# Reading the interface of a minibinder for a DUF1287 protein

The target is a bacterial protein containing a DUF1287 domain. Its binding site is made largely of loops and short stretches of strand, with both hydrophobic and charged side chains.

Target sequence: MHIAFSRRAVLAGGLAAGIAGCSRASNAQAGADQASGVRKAPAEALALIAAARAQIGVTLAYDPAYTRLAYPNGDVPRERGVCTDVVIRAYRDAFGIDLQRAVHEDMAGNFAAYPRNWGLRGADRNIDHRRVPNLERFWQRKGSRLAMPDSVKGWMPGDLFSSLVGGRLPHTGIVSDRVSPNGVPLVIHNIGRGTREEDLSVAGRMIGRFRWRV

Starting design, a 93-residue minibinder: MKKLTPEELFELMEDVREKYPYNPGEDMAEILANIAEMSDEEYRELLRQMLKSLRKKKGDDITKEDFRRYVNNKFMIAGLGDQELIDEVLDEQ

Structure prediction before any mutation:
Amino acid sequence: MHIAFSRRAVLAGGLAAGIAGCSRASNAQAGADQASGVRKAPAEALALIAAARAQIGVTLAYDPAYTRLAYPNGDVPRERGVCTDVVIRAYRDAFGIDLQRAVHEDMAGNFAAYPRNWGLRGADRNIDHRRVPNLERFWQRKGSRLAMPDSVKGWMPGDLFSSLVGGRLPHTGIVSDRVSPNGVPLVIHNIGRGTREEDLSVAGRMIGRFRWRV
Amino acid sequence: MKKLTPEELFELMEDVREKYPYNPGEDMAEILANIAEMSDEEYRELLRQMLKSLRKKKGDDITKEDFRRYVNNKFMIAGLGDQELIDEVLDEQ
Repeated sequence: MHIAFSRRAVLAGGLAAGIAGCSRASNAQAGADQASGVRKAPAEALALIAAARAQIGVTLAYDPAYTRLAYPNGDVPRERGVCTDVVIRAYRDAFGIDLQRAVHEDMAGNFAAYPRNWGLRGADRNIDHRRVPNLERFWQRKGSRLAMPDSVKGWMPGDLFSSLVGGRLPHTGIVSDRVSPNGVPLVIHNIGRGTREEDLSVAGRMIGRFRWRV
Repeated sequence: MKKLTPEELFELMEDVREKYPYNPGEDMAEILANIAEMSDEEYRELLRQMLKSLRKKKGDDITKEDFRRYVNNKFMIAGLGDQELIDEVLDEQ
């Protein structure tokens, strides 16, 4: 049994916590109530995590609409985004690394190597980097895919994860340096209610682990 | 969370897109929660509703590529993970 049942309970719990967060507008610490400890990590991993954490209370909504972006370094308004935008923004803010450009350039030169789920005939700089299957393929093509951990506690600060919410919805985020009282790592992600730092079990069934430039 | 039937969920997805071209987070959160909790049979029925809608707009000669594109683009940039199931629903007809 993959962790489908905890995903369902976590989504309901996340929605309740999100509602409470709305009544406390700009509560950047909503996910921190679950934290019990902090693990050491390399400086670059901590910088990435800090940049992701800074999005809590800033990115407040999930919005999957197609948007034409500036290029390079395009973004939608920071009060909203999708799960990939947490990762994109963290790399941009921490390191000046532009996943929009990096993914688009690789897709433009190697389109056949990428998923064809949406029926596009070629790369699209507005969306290439914002789709989880494309990021998974990009990281794999860059040699950044890691073996899945032997246990939940084996997820390390600065890891990138991909997952399936409900077994169906591609999802991604960043493993935090914080852990719950039971030693379960937290993740920083936007799964529907803006950027939050939550128990890893909220993120659905883990299907990929990556370590890229940290 | 209000549990929706596949038909009710499809209608909510259409209403949200029509009313809010850039979906606000509240309605998308309800949609995602329903998708996450669907049984496999409920999810197949959602796909059947999508196929019915696509056929109404484009007629009966729908390719696998057309239906995959239609389904995945209903979730805008997110898409869905199970592409084989999309093909299976098309092949039922």

All structures and binding effects here are computed, and however plausible, none has been measured. Each trial makes substitutions in the reference, the best design up to that point.

## 1. G25V, L80Y and Q83Y

The binder's G25 grazes target A61, Y62 and G192, its L80 brushes target N117 and R168 to P170, and its Q83 rests on target N117. What do larger side chains do here?

Result: The variant is a poorer predicted binder. V25 meets target A61, Y80 meets target R168, and Y83 hydrogen-bonds to target N117. However, the pose shifts and binder M76 leaves target P64, a loss that may outweigh the gains.

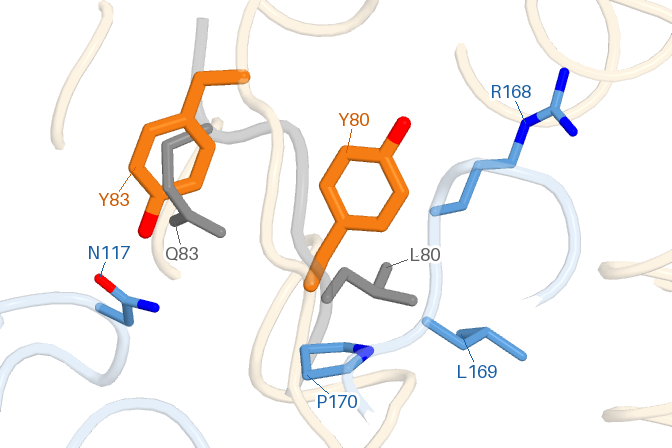
L80Y and Q83Y near target N117, R168 and L169, with old side chains gray, new ones orange and target residues blue. Here and below, any dashes link polar atoms that lie close in one sampled model; the description keeps to bonds found in a majority of the models.

## 2. K74R

Binder K74, in helix 4, has no lasting contact with the target. Does exchanging one positive side chain for another matter?

Result: Predicted binding is essentially unchanged. R74 does not engage the target either, and the reference stays.

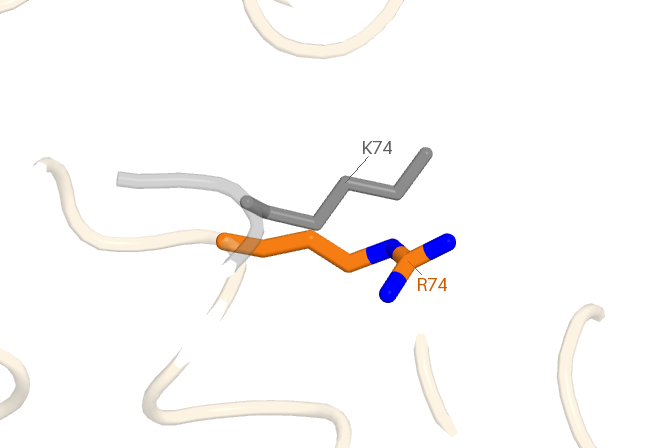
K74R, with no target residue close enough to draw.

## 3. M76W, I77G and G81S

In one binder loop, M76 lies against target P64 and A65, and its backbone hydrogen-bonds to target R131. I77 touches target P64, V82, I127 and R130. The backbones of binder I77 and G81 bond to those of target P64 and R168, respectively. How does a remodelled loop fare?

Result: These substitutions are predicted to improve binding, and all three enter the reference. W76 sits on target P64, while the G77 backbone hydrogen-bonds to target W118 and R131. S81 keeps the backbone pairing with target R168, adds a hydrogen bond to that backbone, and nestles against target L164 and R168.

In the shifted pose, binder L80 reaches target L169, while binder I35 and M38 release target R168. Glycine's flexibility may let the loop settle more closely, but no single substitution can be credited.

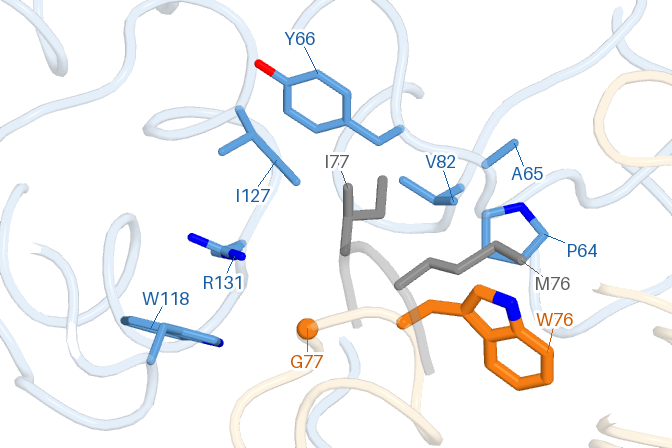
I77G and M76W near target P64, W118 and R131.

## 4. L80N

Binder L80 now leans on target L169. Can a polar residue of similar size take its place?

Result: The substitution is computed to be unfavorable. N80 only skims target N117, R168 and P170. The binder shifts, bringing its R69 and N72 against target G119 and N117, but this apparently cannot replace the hydrophobic contact between the leucines.

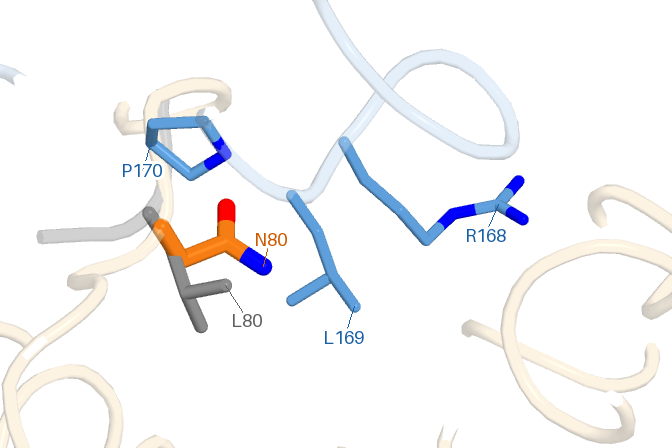
L80N beside target R168, L169 and P170.

## 5. E26G

Binder E26, in helix 2, forms a salt bridge with target R193. What happens without its side chain?

Result: The variant is a comparable predicted binder and is not retained. The pose moves and G26 makes no stable contact. The bridge seems to contribute little, perhaps because water competes for both charges.

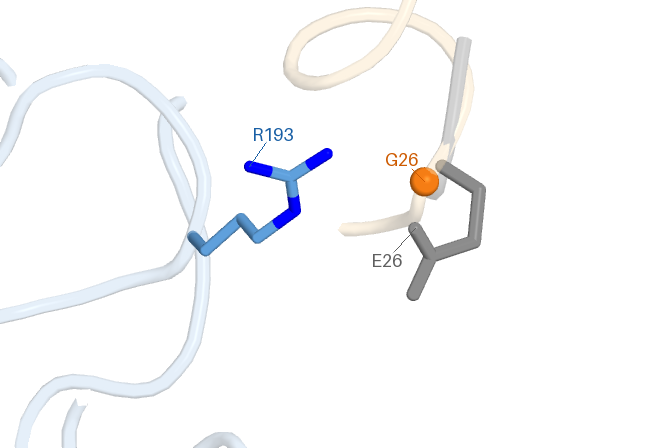
E26G beside target R193.

## 6. Y43R

Binder Y43, in helix 3, lies against target R168. Can arginine stand in for the aromatic ring?

Result: Y43R is predicted to impair binding severely. The variant has no reliable placement on the target, so its contacts cannot be read. A tyrosine ring is a good partner for arginine, and a second positive charge plausibly replaces that attraction with repulsion.

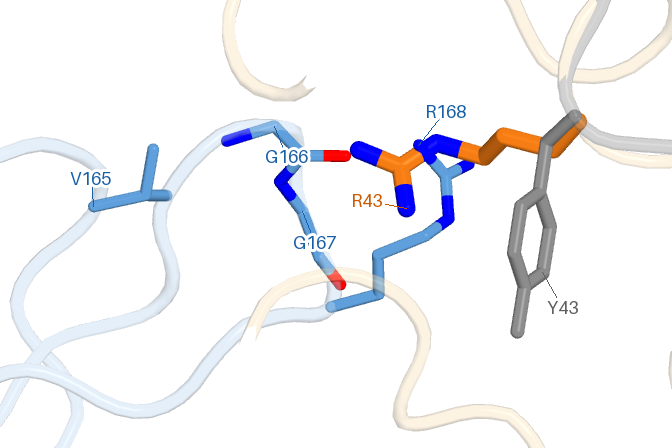
Y43R, overlaid on the reference pose, near target V165 to R168.

## 7. Y22I, A29F and L80N

Binder Y22 glances off target D63, binder A29 touches target R193, and binder L80 contacts target L169. How do these substitutions behave together?

Result: This is a much poorer predicted binder. I22 makes no persistent contact, F29 stays on target R193, and N80 barely reaches the target. Despite gains elsewhere, the shifted pose separates binder P24, E26 and G77 from target D63, R193 and W118, respectively. L80N was already unfavorable alone, and the others probably add to its cost.

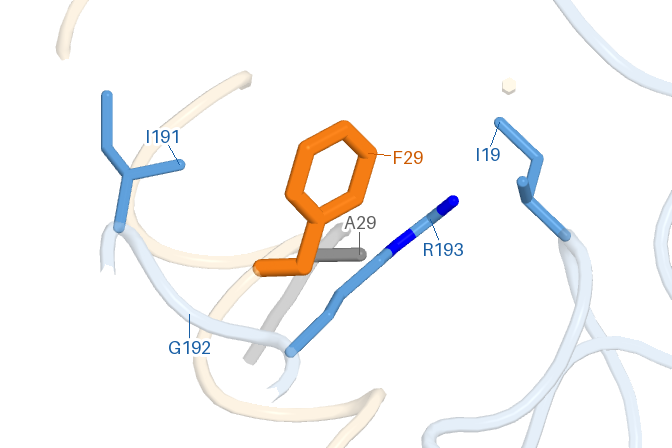
A29F near target I191, G192 and R193, with the earlier binder overlaid on the new pose.

## 8. A29M

Binder A29 presents just a methyl group to target R193. What does a long, flexible side chain do there?

Result: Methionine is predicted to impair binding. M29 contacts target G192 instead, and the bridge from binder E26 to target R193 breaks as the pose shifts. Since that bridge appeared dispensable in trial 5, crowding of helix 2 is the likelier cause.

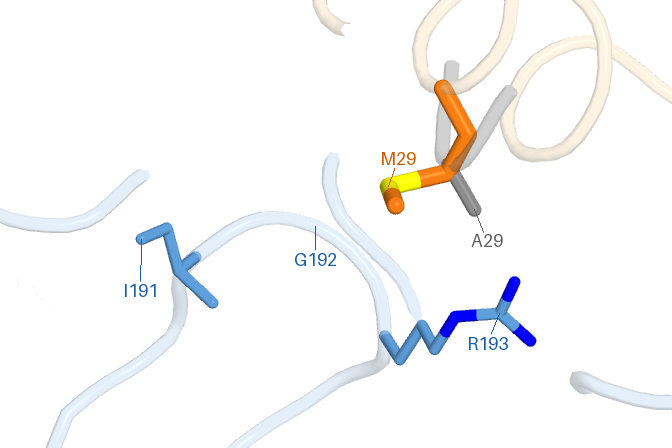
A29M beside target I191, G192 and R193.

## 9. E26D, Y43R and G77P

Binder E26 pairs with target R193, binder Y43 rests on target R168, and the binder's G77 backbone bonds to target W118 and R131. What follows from changing all three?

Result: The combination is computed to be strongly unfavorable, and no dependable pose emerges. Y43R did this alone, so the other substitutions cannot be judged, although proline would restrict the loop's backbone.

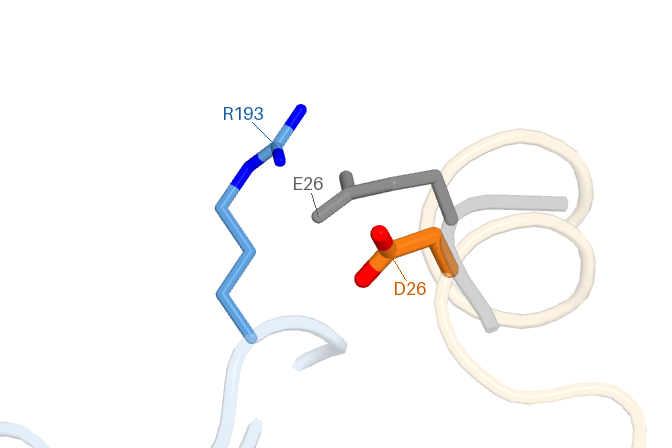
E26D, overlaid on the reference pose, beside target R193.

## 10. P24E, N72R and G77L

Binder P24 touches target D63, binder N72 lightly brushes target N117 and W118, and binder G77 hydrogen-bonds to target W118 and R131. How do longer side chains fit?

Result: They are predicted to impair binding greatly. E24 forms a salt bridge with target R80, R72 lies on target W118, and L77 meets target P64, V82 and I127. Yet the pose shifts, the G77 hydrogen bonds are gone, and binder S81 loses its bonds to the target R168 backbone. Those anchors may matter more than the added contacts.

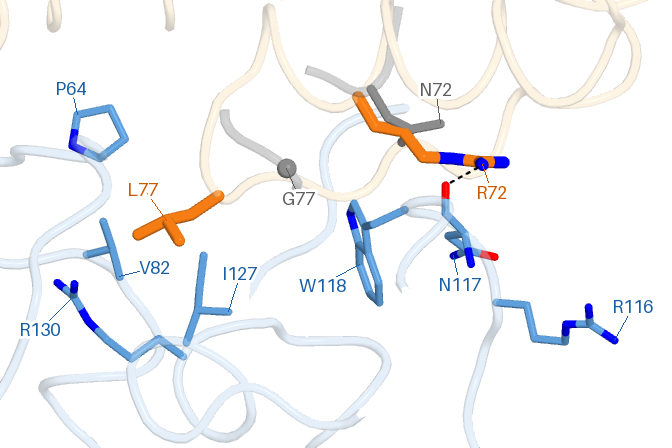
G77L and N72R near target P64, V82, W118 and I127.

## 11. R17A

Binder R17, in helix 1, has no sustained contact with the target. Does trimming it to alanine make a difference?

Result: The variant is a better predicted binder and becomes the reference. A17 makes no steady contact either, and the pose shifts, breaking the bridge between binder E26 and target R193. The contacts do not explain the gain. Alanine may stabilize the helix, or less positive charge may suit this arginine-rich site.

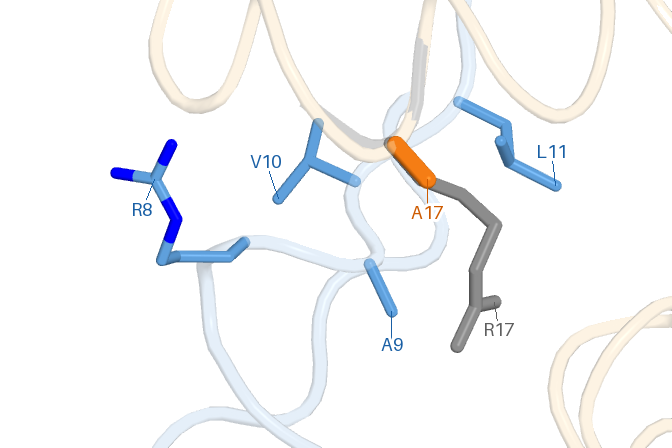
R17A near target R8 to L11, with the earlier binder overlaid on the new pose.

## 12. E18D

Neighboring binder E18 also has no regular target partner. What does a shorter acid do?

Result: The substitution is computed to be roughly neutral and is not kept. The pose moves, but D18 preserves the charge and remains unengaged.

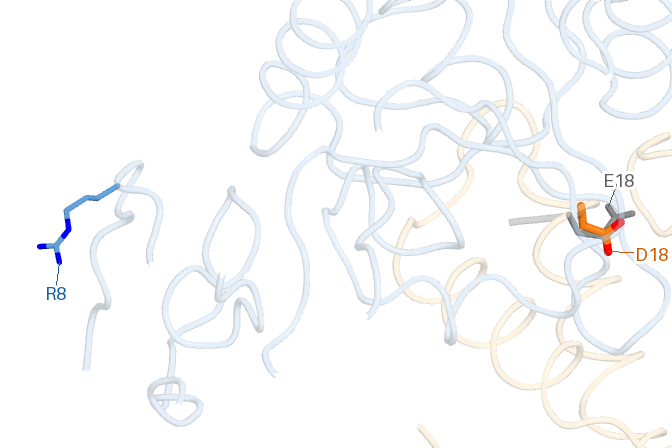
E18D near target R8.

## 13. L80N

Binder L80 still contacts target L169. How does asparagine fare with A17 in place?

Result: L80N is again predicted to impair binding. N80 merely grazes target N117 and R168, and in the shifted pose binder G77 loses its hydrogen bonds to target W118 and R131. Leucine may therefore help position the surrounding loop.

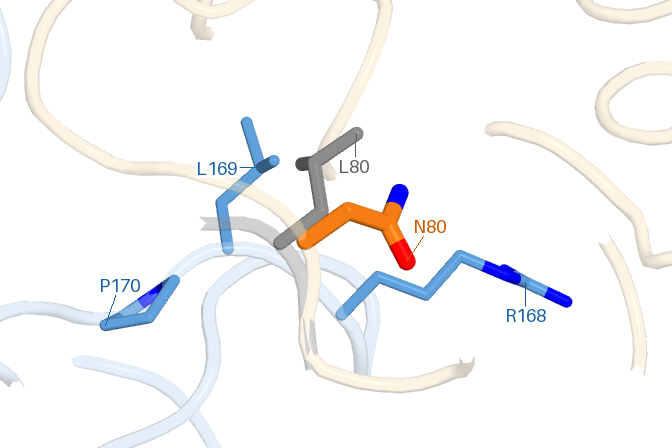
L80N near target R168, L169 and P170.

## 14. M13I, M28D and A36S

Binder M13 has no consistent target contact, binder M28 covers target Y62 and P64, and binder A36 skims target V165 and G166. What do these changes to helices 1 and 2 bring?

Result: The variant is a far poorer predicted binder, with no trustworthy pose. M28D is the natural suspect, since it would put a charge against hydrophobic rings, but it is not tested alone.

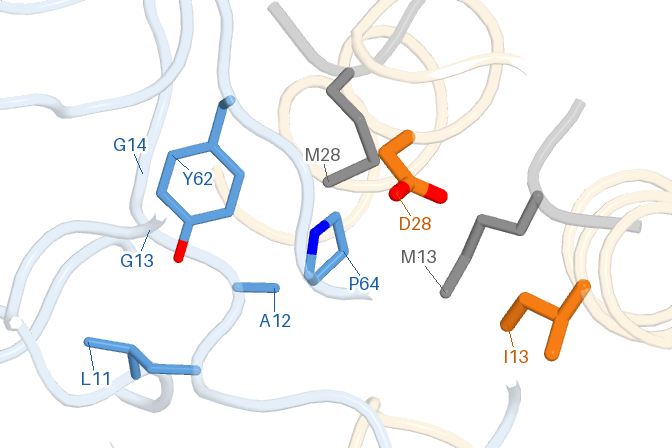
M28D and M13I near target L11 to G14, Y62 and P64.

## 15. D40E

Binder D40, in helix 3, forms a salt bridge with target R168. Does the length of the acid matter?

Result: Predicted binding stays about level, and D40 is retained. The pose shifts and E40 hardly touches target R168, suggesting that this bridge is also dispensable.

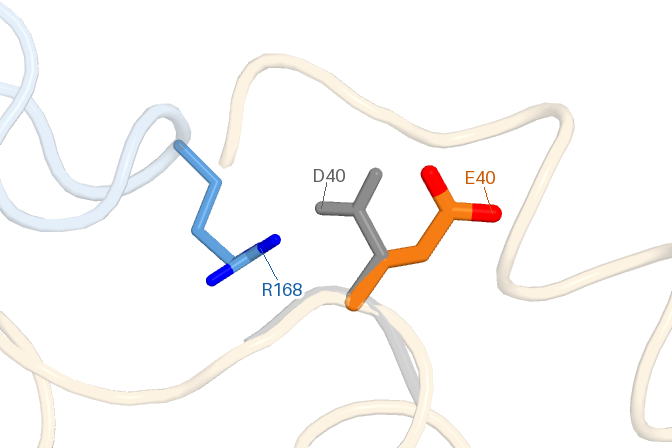
D40E beside target R168.

## 16. M28Y, A29G and W76M

Binder M28 contacts target Y62 and P64, binder A29 meets target R193, and binder W76 spans target P64 and L169. What happens when their bulk is redistributed?

Result: The set is computed to be highly unfavorable. In a shifted pose, Y28 keeps the same partners and G29 forms a backbone hydrogen bond with target G192, but M76 reaches only target P64. Losing tryptophan's broad contact, or loosening helix 2 with glycine, could each contribute.

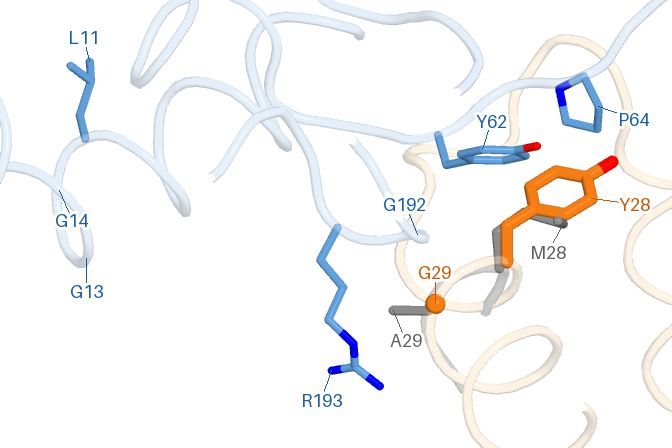
M28Y and A29G near target Y62, P64, G192 and R193.

## 17. E18D, L32M and L80Y

Binder E18 is unengaged, binder L32 rests on target Y62, and binder L80 on target L169. Can other large side chains serve for the leucines?

Result: The variant is predicted to bind much more poorly. D18 stays unengaged, M32 turns to target L169, and Y80 to target R168. The pose shifts, and binder P24 leaves target D63. E18D alone was neutral, so one or both leucine substitutions are probably responsible.

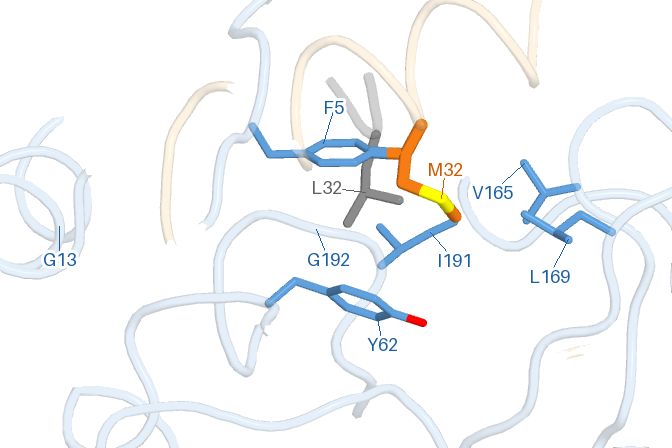
L32M near target Y62, V165 and L169.

## What the predictions favor

The best design comes from trial 11 and carries R17A, M76W, I77G and G81S. It is a far better predicted binder than the starting design, with a confidently modelled interface.

Best design: MKKLTPEELFELMEDVAEKYPYNPGEDMAEILANIAEMSDEEYRELLRQMLKSLRKKKGDDITKEDFRRYVNNKFWGAGLSDQELIDEVLDEQ

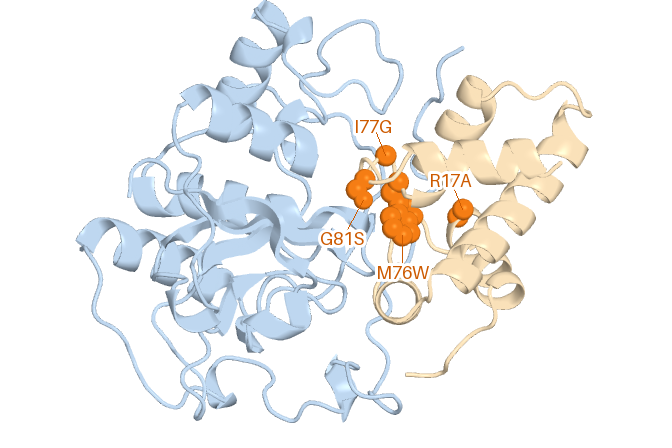
The final complex, with the target pale blue, the binder pale orange and side chains that differ from the start as orange spheres.

The predictions favor hydrophobic cover for target Y62, P64 and L169, supplied by binder M28, L32, I35, W76 and L80. They also favor tyrosine at binder position 43 against target R168, and a small alanine at 29 against target R193. Single substitutions support the choices at 29, 43 and 80, while the others rest on combined changes or modelled contacts.

In the binder loop, the favored arrangement has G77 hydrogen-bonding to target W118 and R131, and S81 to the backbone of target R168. Away from the interface, alanine is preferred to arginine at binder position 17. The salt bridges from binder positions 26 and 40 appear optional.

In the binder, the predictions argue against a positive charge at 43, a polar replacement for L80, extra bulk at 29 and, less certainly, a charge at 28 or a large side chain at 77.